# Changing a minibinder against an Archangium STAS/SEC14 protein

The surface this binder covers is a largely nonpolar helix face, bordered by loops and several basic side chains, on a STAS/SEC14 domain-containing protein from Archangium.

Target sequence: MESQREWTLGTHRLRFEPPDVLLVEYREKISLEDATRVVDVYRELSRTVRFFLLVDLSGIPLVDAEIQRYFSEHADPAWLHANIIIGARLGNKAVARGIFLASHLTGRSEEAHLSRVQFVSTQAEAYELMAWLRARPDRQES

Starting binder, 64 residues in three helices: SEAELEESIKFLRFYYKRQGNPAVGEAAVELALEDGEFEELIEVAQYLAEEADPEALEAFKASQ

Predicted complex (target, then binder):
Amino acid sequence: MESQREWTLGTHRLRFEPPDVLLVEYREKISLEDATRVVDVYRELSRTVRFFLLVDLSGIPLVDAEIQRYFSEHADPAWLHANIIIGARLGNKAVARGIFLASHLTGRSEEAHLSRVQFVSTQAEAYELMAWLRARPDRQES
Amino acid sequence: SEAELEESIKFLRFYYKRQGNPAVGEAAVELALEDGEFEELIEVAQYLAEEADPEALEAFKASQ
């Protein structure tokens, strides 16, 4: 696990930054096969470390609702310290919110998911938010 | 413009309802209102109509 720090899945790039940051950059349309492979990377990394997930969507006008739903259903929020979404346009935020509302109506826990999904505009802002989250008292134990 | 915004809202609601995801259309309007991102709402509607799914625009016009 720790020996592999970069993945290229088509045009998508994943990079693990020790000790606990995974940066994901999408550049083109995300297929279901791509999403499946990306979730597999998350799951394998979660076996050794709980991590911050930084997802850069600034180069993508829209991620299909089916693909965002796949991530919502198959990525376990317990794997993450936080999920920070970079450069999401309104359409991608809307899909995420719509999927969350549908999931809430079916009884999935929304508090853990909501508290860990944050939207920022730039990678610099993501790293600043991450630094702020690291400096906070641990609220998950209280 | 206000007319452009109103048509974009109608199209986005139609588009996502047609896909079976009506909550997404409503979320787009709510987020635009919360954040004042009305120009971006118009851009998303234009992207869908012109590049991503031109057949949806034709269906929308027929539904008017």

The binder's second helix lies along the target from Leu90 to Gly98, while its third reaches the target's Pro61, Leu62 and Arg89 to Gly91. Every structure and effect on binding described here is a computed estimate, presumably reasonable but never measured. Each round alters the working design, the highest-ranked binder so far.

Round 1. Ala23→Glu, in the second helix, ranks higher and is kept. Alanine touches only the target's Gly98, whereas glutamate also reaches Leu101 and Ala102. Its longer side chain probably helps by covering more of the target helix.

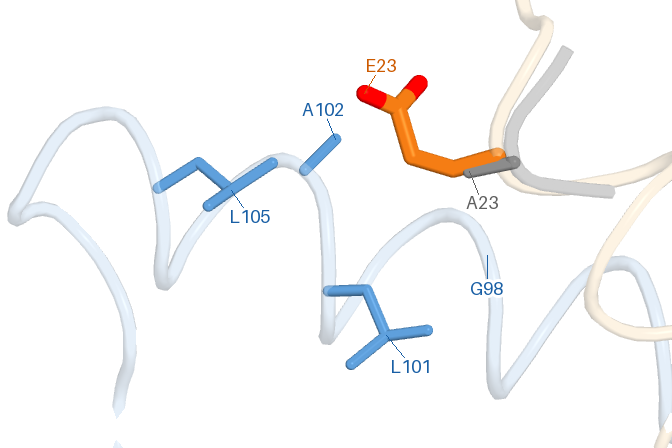
Ala23→Glu beside the target's Gly98, Leu101, Ala102 and Leu105, with the old side chain gray, the new one orange and target residues blue. The close-ups each come from a single predicted structure, whose polar contacts are dashed; only those that persist from model to model count as bonds in the text.

Round 2. Glu40→Phe, in the third helix, ranks far lower and is dropped. Glutamate forms a salt bridge with the target's Arg89 and a hydrogen bond to the backbone of Leu90. Phenylalanine can make neither, which may be why the variant has no reliable predicted placement.

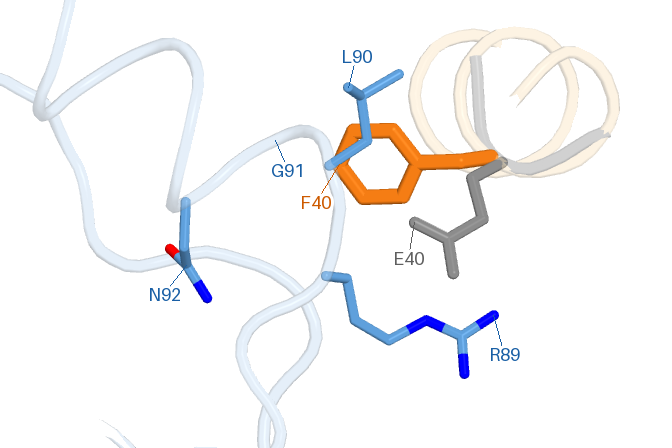
Glu40→Phe overlaid on the earlier pose, near target residues Arg89 to Asn92.

Round 3. Leu41→Val is expected to hurt greatly, so leucine stays. It rests against the target's Leu90, and with valine the binding pose becomes uncertain. A shorter side chain that is less suited to helices may weaken both that contact and the third helix.

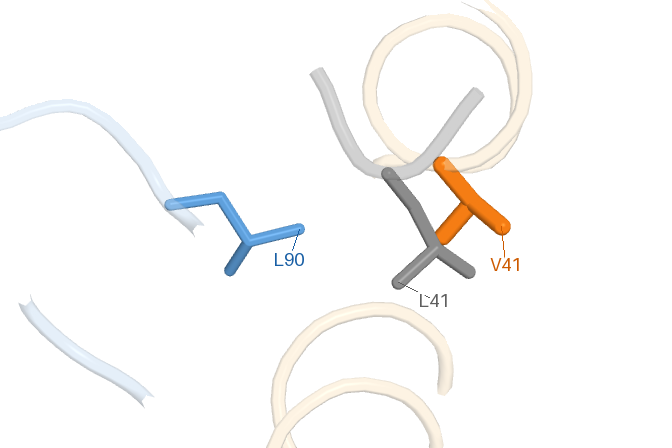
Leu41→Val beside the target's Leu90.

Round 4. With Ala28→Leu, in the second helix, the design ranks lower and is set aside. Leucine presses on the target's Leu90 and Ala94, which alanine only grazes, but the binder's Val24 loses its contact with Ala94. The added bulk seems to displace a neighbor.

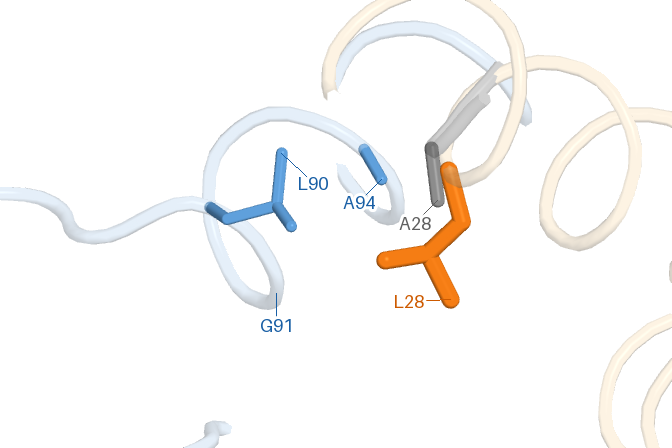
Ala28→Leu beside the target's Leu90, Gly91 and Ala94.

Round 5. Ala27→Tyr, Glu30→Trp and Val44→Gln together rank far lower and are discarded. In the working design, Ala27 lies against the target's Ala94 and Arg97, Glu30 pairs with that arginine, and Val44 covers the target's Gly91. The variant cannot be placed with confidence. Crowding or the missing charge could be responsible, but no single change is isolated.

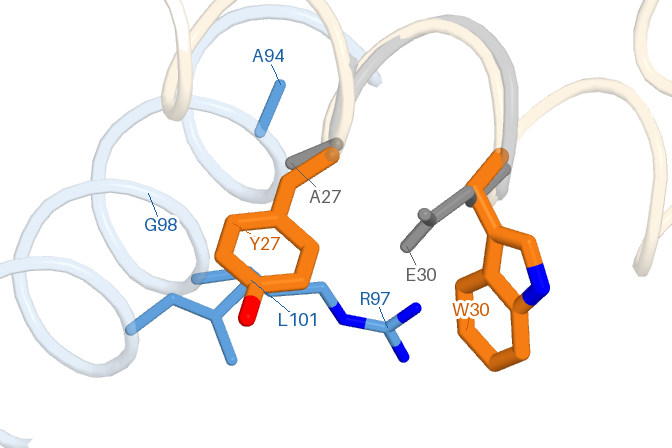
Ala27→Tyr and Glu30→Trp overlaid on the earlier pose, near the target's Ala94, Arg97, Gly98 and Leu101.

Round 6. Glu39→Asp is expected to help and joins the working design. This third-helix position keeps its charge and has no lasting target contact before or after, so the contacts do not explain the gain.

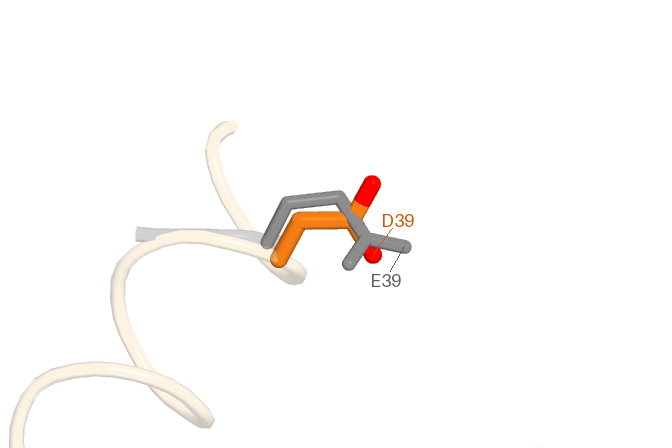
Glu39→Asp, with no target residue close enough to draw.

Round 7. The combination of Glu23→Lys, Leu31→Ile and Glu34→Lys ranks far lower and is rejected. Beforehand, Glu23 lies along the target helix, Leu31 touches the target's Leu90, Lys93, Ala94 and Arg97, and Glu34 pairs with that arginine. No dependable pose emerges afterward. Two new lysines may be repelled by this basic surface, though isoleucine could also fit poorly.

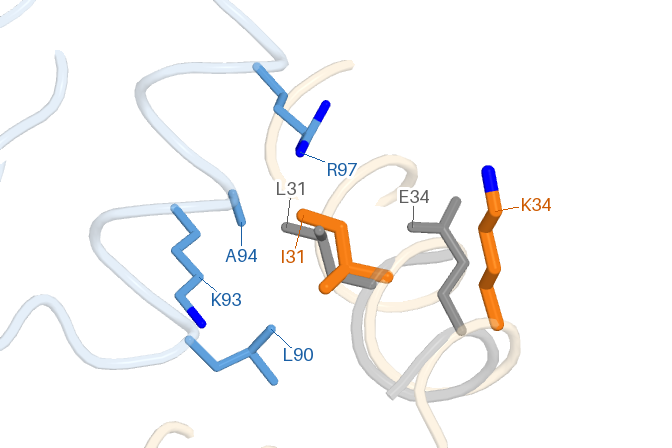
Leu31→Ile and Glu34→Lys beside the target's Leu90, Lys93, Ala94 and Arg97.

Round 8. Leu33→Glu, in the second helix, ranks higher and is carried forward. Neither side chain steadily touches the target, so contacts offer no explanation. Extra negative charge near a basic surface is one possibility.

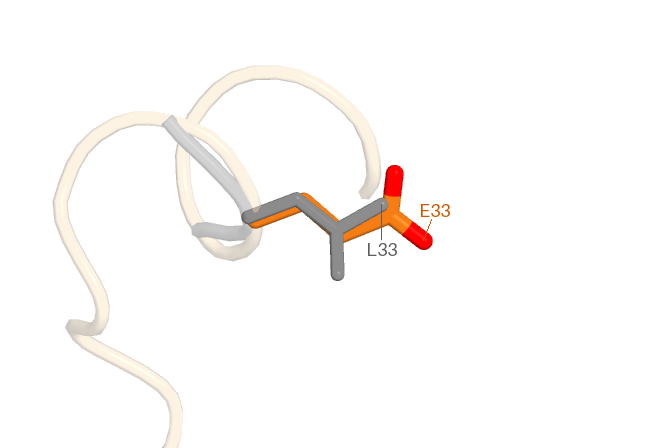
Leu33→Glu, with no target residue within drawing range.

Round 9. Glu4→Ile, Asn21→Leu and Tyr47→Leu are together expected to help, and all are kept. Loop position 21 trades a hydrogen bond to the target's Arg69 for packing against Arg69 and Ile99. Position 47 keeps the target's Leu62 but leaves Pro61, and position 4 stays off the interface. Elsewhere, the binder's Tyr16 gains the target's Ala65 and Val95, and the binder's Gln19 backbone bonds to Arg69, while its Glu23 loses the target's Gly98 and Ala102. Better packing around the first helix and loop may underlie the shared gain.

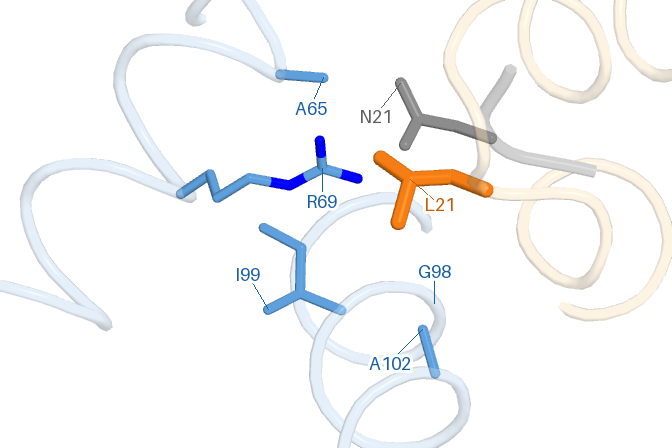
Asn21→Leu among the target's Ala65, Arg69, Gly98, Ile99 and Ala102.

Round 10. A variant with Gln19→Glu, Ala32→Met and Glu43→Trp ranks far lower and is dropped. Contacts at positions 19 and 32 are unchanged, but tryptophan merely leans on the target's Arg89, where glutamate makes a salt bridge. The binder's Tyr16, Leu21 and Glu30 also lose the target's Val95, Ile99 and Arg97, respectively. These losses appear to outweigh the contacts that the binder's Glu23 regains.

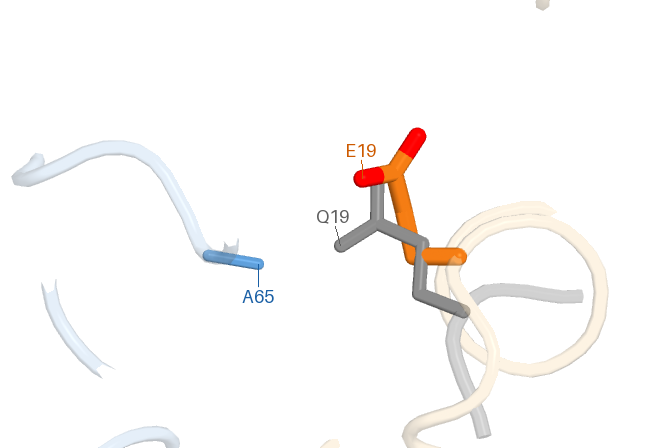
Gln19→Glu beside the target's Ala65.

Round 11. Gln19→Met, Glu30→Phe and Ala32→Phe are expected to hurt badly and are not adopted. The prediction settles on no clear pose. Phenylalanine cannot replace Glu30's salt bridge to the target's Arg97, and may be too large where Ala32 skims the target's Leu90. Gln19 bonds through its backbone, so its replacement may matter less.

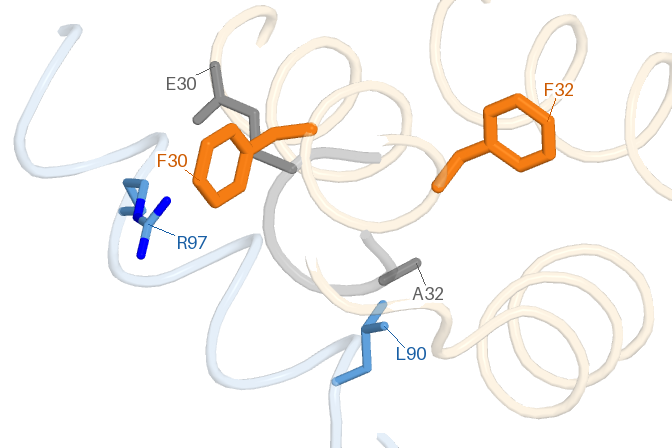
Glu30→Phe and Ala32→Phe overlaid on the earlier pose, near the target's Leu90 and Arg97.

Round 12. With Gly20→Asp, Leu31→Tyr and Ala52→Lys, the variant ranks higher and becomes the working design. Where alanine has no steady contact, Lys52 lies against the target's Leu62, bonds to its backbone and forms a salt bridge with Asp64. The binder's Glu51 no longer sits near that like charge, though its Tyr16 loses the target's Ala65. Tyr31 keeps leucine's partners, and Asp20 only brushes the target. Lysine offers the most visible explanation, but the three changes share the result.

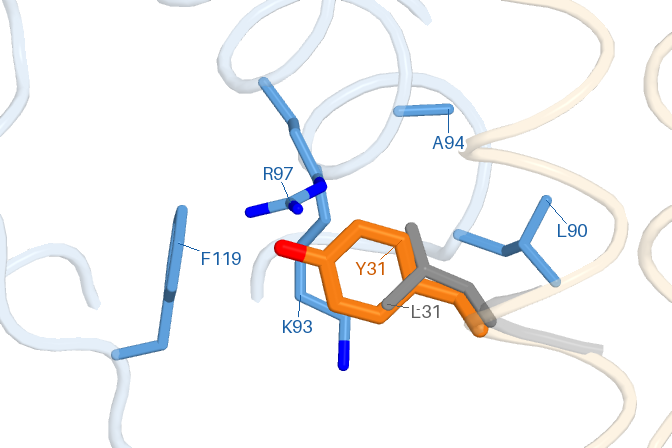
Leu31→Tyr among the target's Leu90, Lys93, Ala94, Arg97 and Phe119.

Round 13. Lys52→Phe ranks far lower, so lysine remains. The ring touches the target's Lys29, Leu62 and Asp64 but gives up the hydrogen bond and salt bridge, and the binder's Asp35 loses its pairing with the target's Lys93. This single change suggests that the target loop favors a charged donor over packing alone.

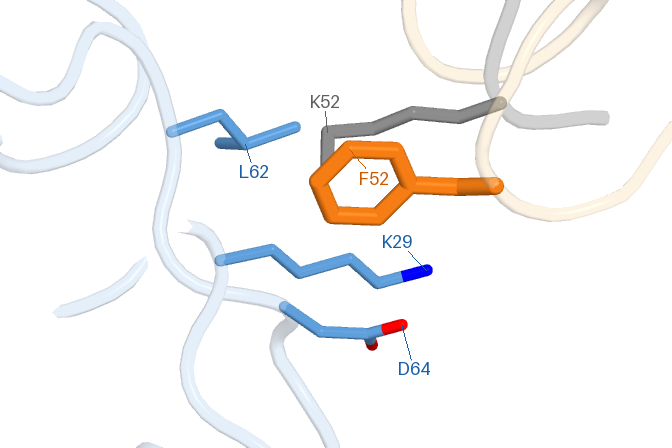
Lys52→Phe beside the target's Lys29, Leu62 and Asp64.

Round 14. Glu23→Arg, Glu40→Asp and Val44→Thr are expected to hurt considerably and are discarded. Position 23 shifts from the target's Leu101 to Gly98 and Leu105. Asp40 preserves the polar bonds but no longer packs against the target's Arg89, Thr44 scarcely reaches its Gly91, and the binder's Leu47 loses the target's Leu62. A looser third helix is a plausible cause.

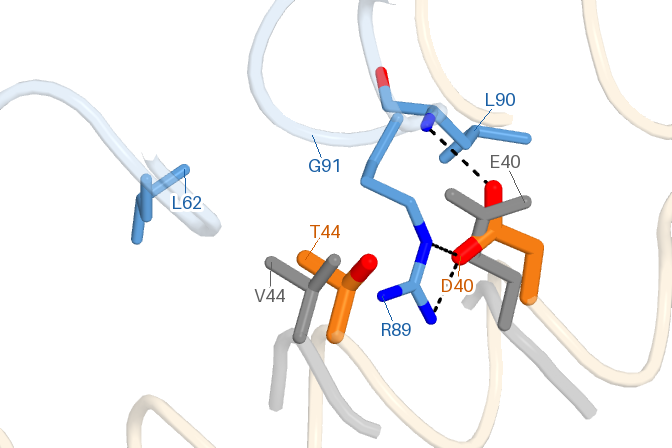
Glu40→Asp and Val44→Thr near the target's Leu62, Arg89, Leu90 and Gly91.

Round 15. Combining Ala28→Leu, Glu30→Gln and Val44→Ile gives a design that ranks far lower and is dropped. Leu28 again presses on the target's Leu90 and Ala94, Gln30 loses the bridge to its Arg97, and Ile44 moves from its Gly91 to Leu90. The binder's Tyr16, Leu21 and Tyr31 all lose some packing, as though added bulk props the interface open.

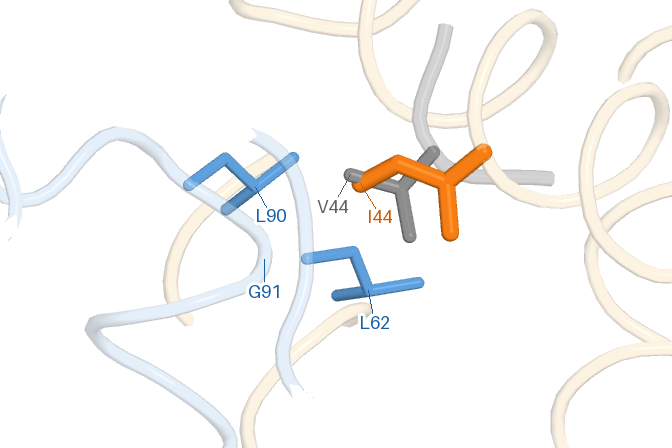
Val44→Ile beside the target's Leu62, Leu90 and Gly91.

Round 16. Tyr31→Lys, Phe38→Pro and Val44→Ile rank far lower, and none is kept. No trustworthy pose is found. Lysine would put positive charge where tyrosine meets the target's Lys93 and Arg97, proline may distort the third helix, and isoleucine may crowd the target's Gly91.

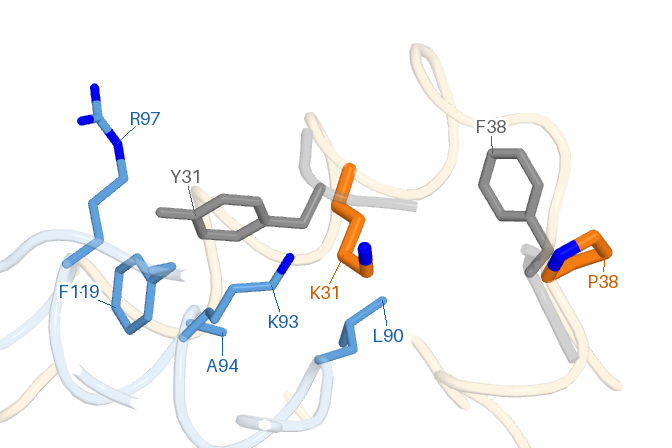
Tyr31→Lys and Phe38→Pro overlaid on the earlier pose, with the target's Leu90, Lys93, Ala94 and Arg97.

Round 17. Ala32→Leu is expected to hurt severely, so alanine stays. Although alanine hardly meets the target's Leu90, leucine leaves the binder without a convincing placement. There is probably little room here, consistent with the methionine and phenylalanine variants.

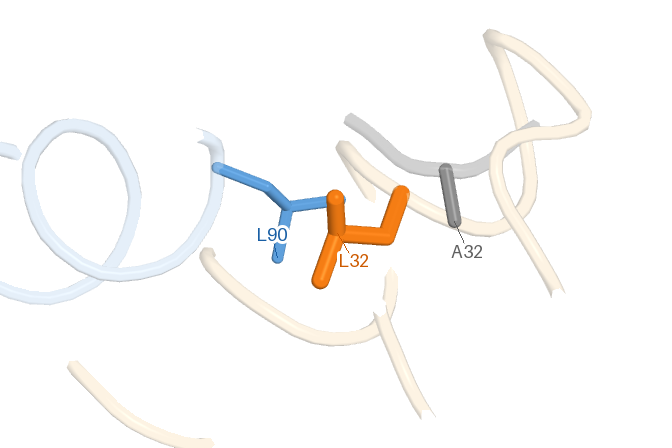
Ala32→Leu overlaid on the earlier pose, beside the target's Leu90.

Round 18. Ile4→Glu, Tyr31→Leu and Leu47→Tyr, all returns to starting residues, rank far lower and are rejected. Their own contacts stay the same and do not explain this. Elsewhere, the binder's Asp35 loses the target's Lys93 and its Lys52 stops packing against the target's Leu62, while its Glu23 and Glu34 gain contacts.

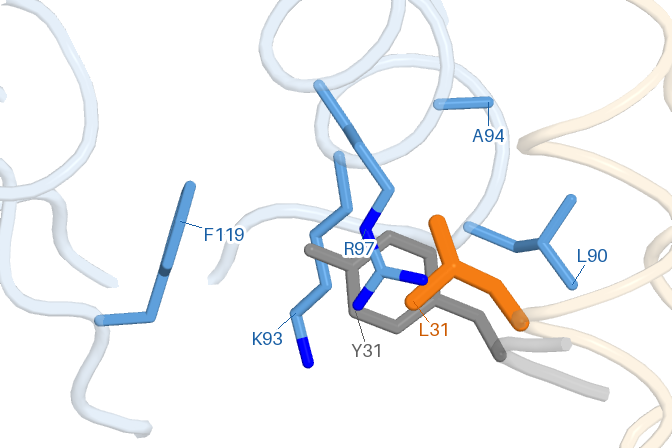
Tyr31→Leu among the target's Leu90, Lys93, Ala94, Arg97 and Phe119.

Round 19. Tyr16→Arg, Glu30→Pro and Leu41→Met are expected to hurt greatly, leaving the working design unchanged. The variant's position on the target is unresolved. Arginine would bring charge where tyrosine covers the target's Val95, and proline removes the partner of its Arg97 while likely disrupting the second helix. Leu41 by now only grazes the target's Leu90, so methionine's part is unclear.

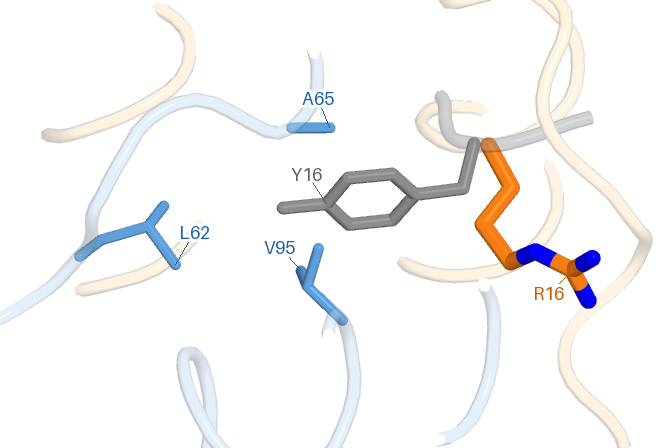
Tyr16→Arg overlaid on the earlier pose, near the target's Leu62, Ala65 and Val95.

The best design overall comes from round 12. It ranks far higher than the start, has a confidently predicted interface, and carries Glu4→Ile, Gly20→Asp, Asn21→Leu, Ala23→Glu, Leu31→Tyr, Leu33→Glu, Glu39→Asp, Tyr47→Leu and Ala52→Lys.

Final sequence: SEAILEESIKFLRFYYKRQDLPEVGEAAVEYAEEDGEFDELIEVAQLLAEEKDPEALEAFKASQ

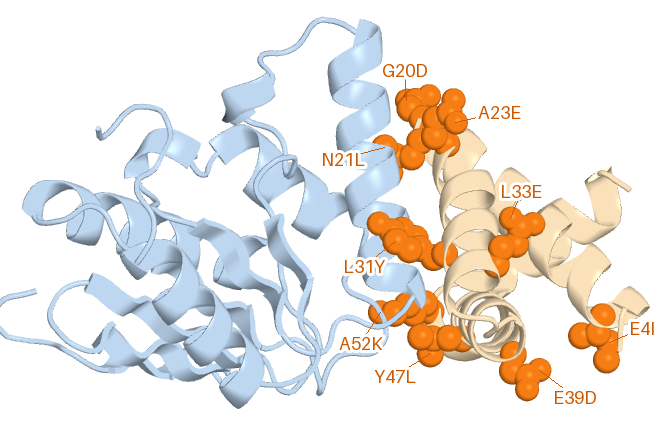
The final complex, with the target pale blue, the binder pale orange and side chains that differ from the start as orange spheres.

For this target, the predictions favor a close-fitting nonpolar center ringed by complementary charges. The binder's Tyr16, Leu21, Val24, Ala27, Tyr31 and Val44 cover the target from Leu90 to Ile99, with the long Glu23 side chain extending to the target's Leu101. Leucines at binder positions 47 and 48 cover the target's Leu62.

At the rim, they favor binder acids facing target bases: Glu30 with Arg97, Asp35 with Lys93, and Glu40 and Glu43 with Arg89. The target's Asp64 calls for the reverse, a lysine at binder position 52. Glu40 and Lys52 also bond to the target's backbone, and phenylalanine at either is predicted to cost heavily.

The predictions disfavor enlarging the binder's Ala28 or Ala32 and shortening its Leu41. Judging only from combined changes, they also disfavor replacing Glu30 or Val44, adding positive charge to the second helix, and putting proline in a helix.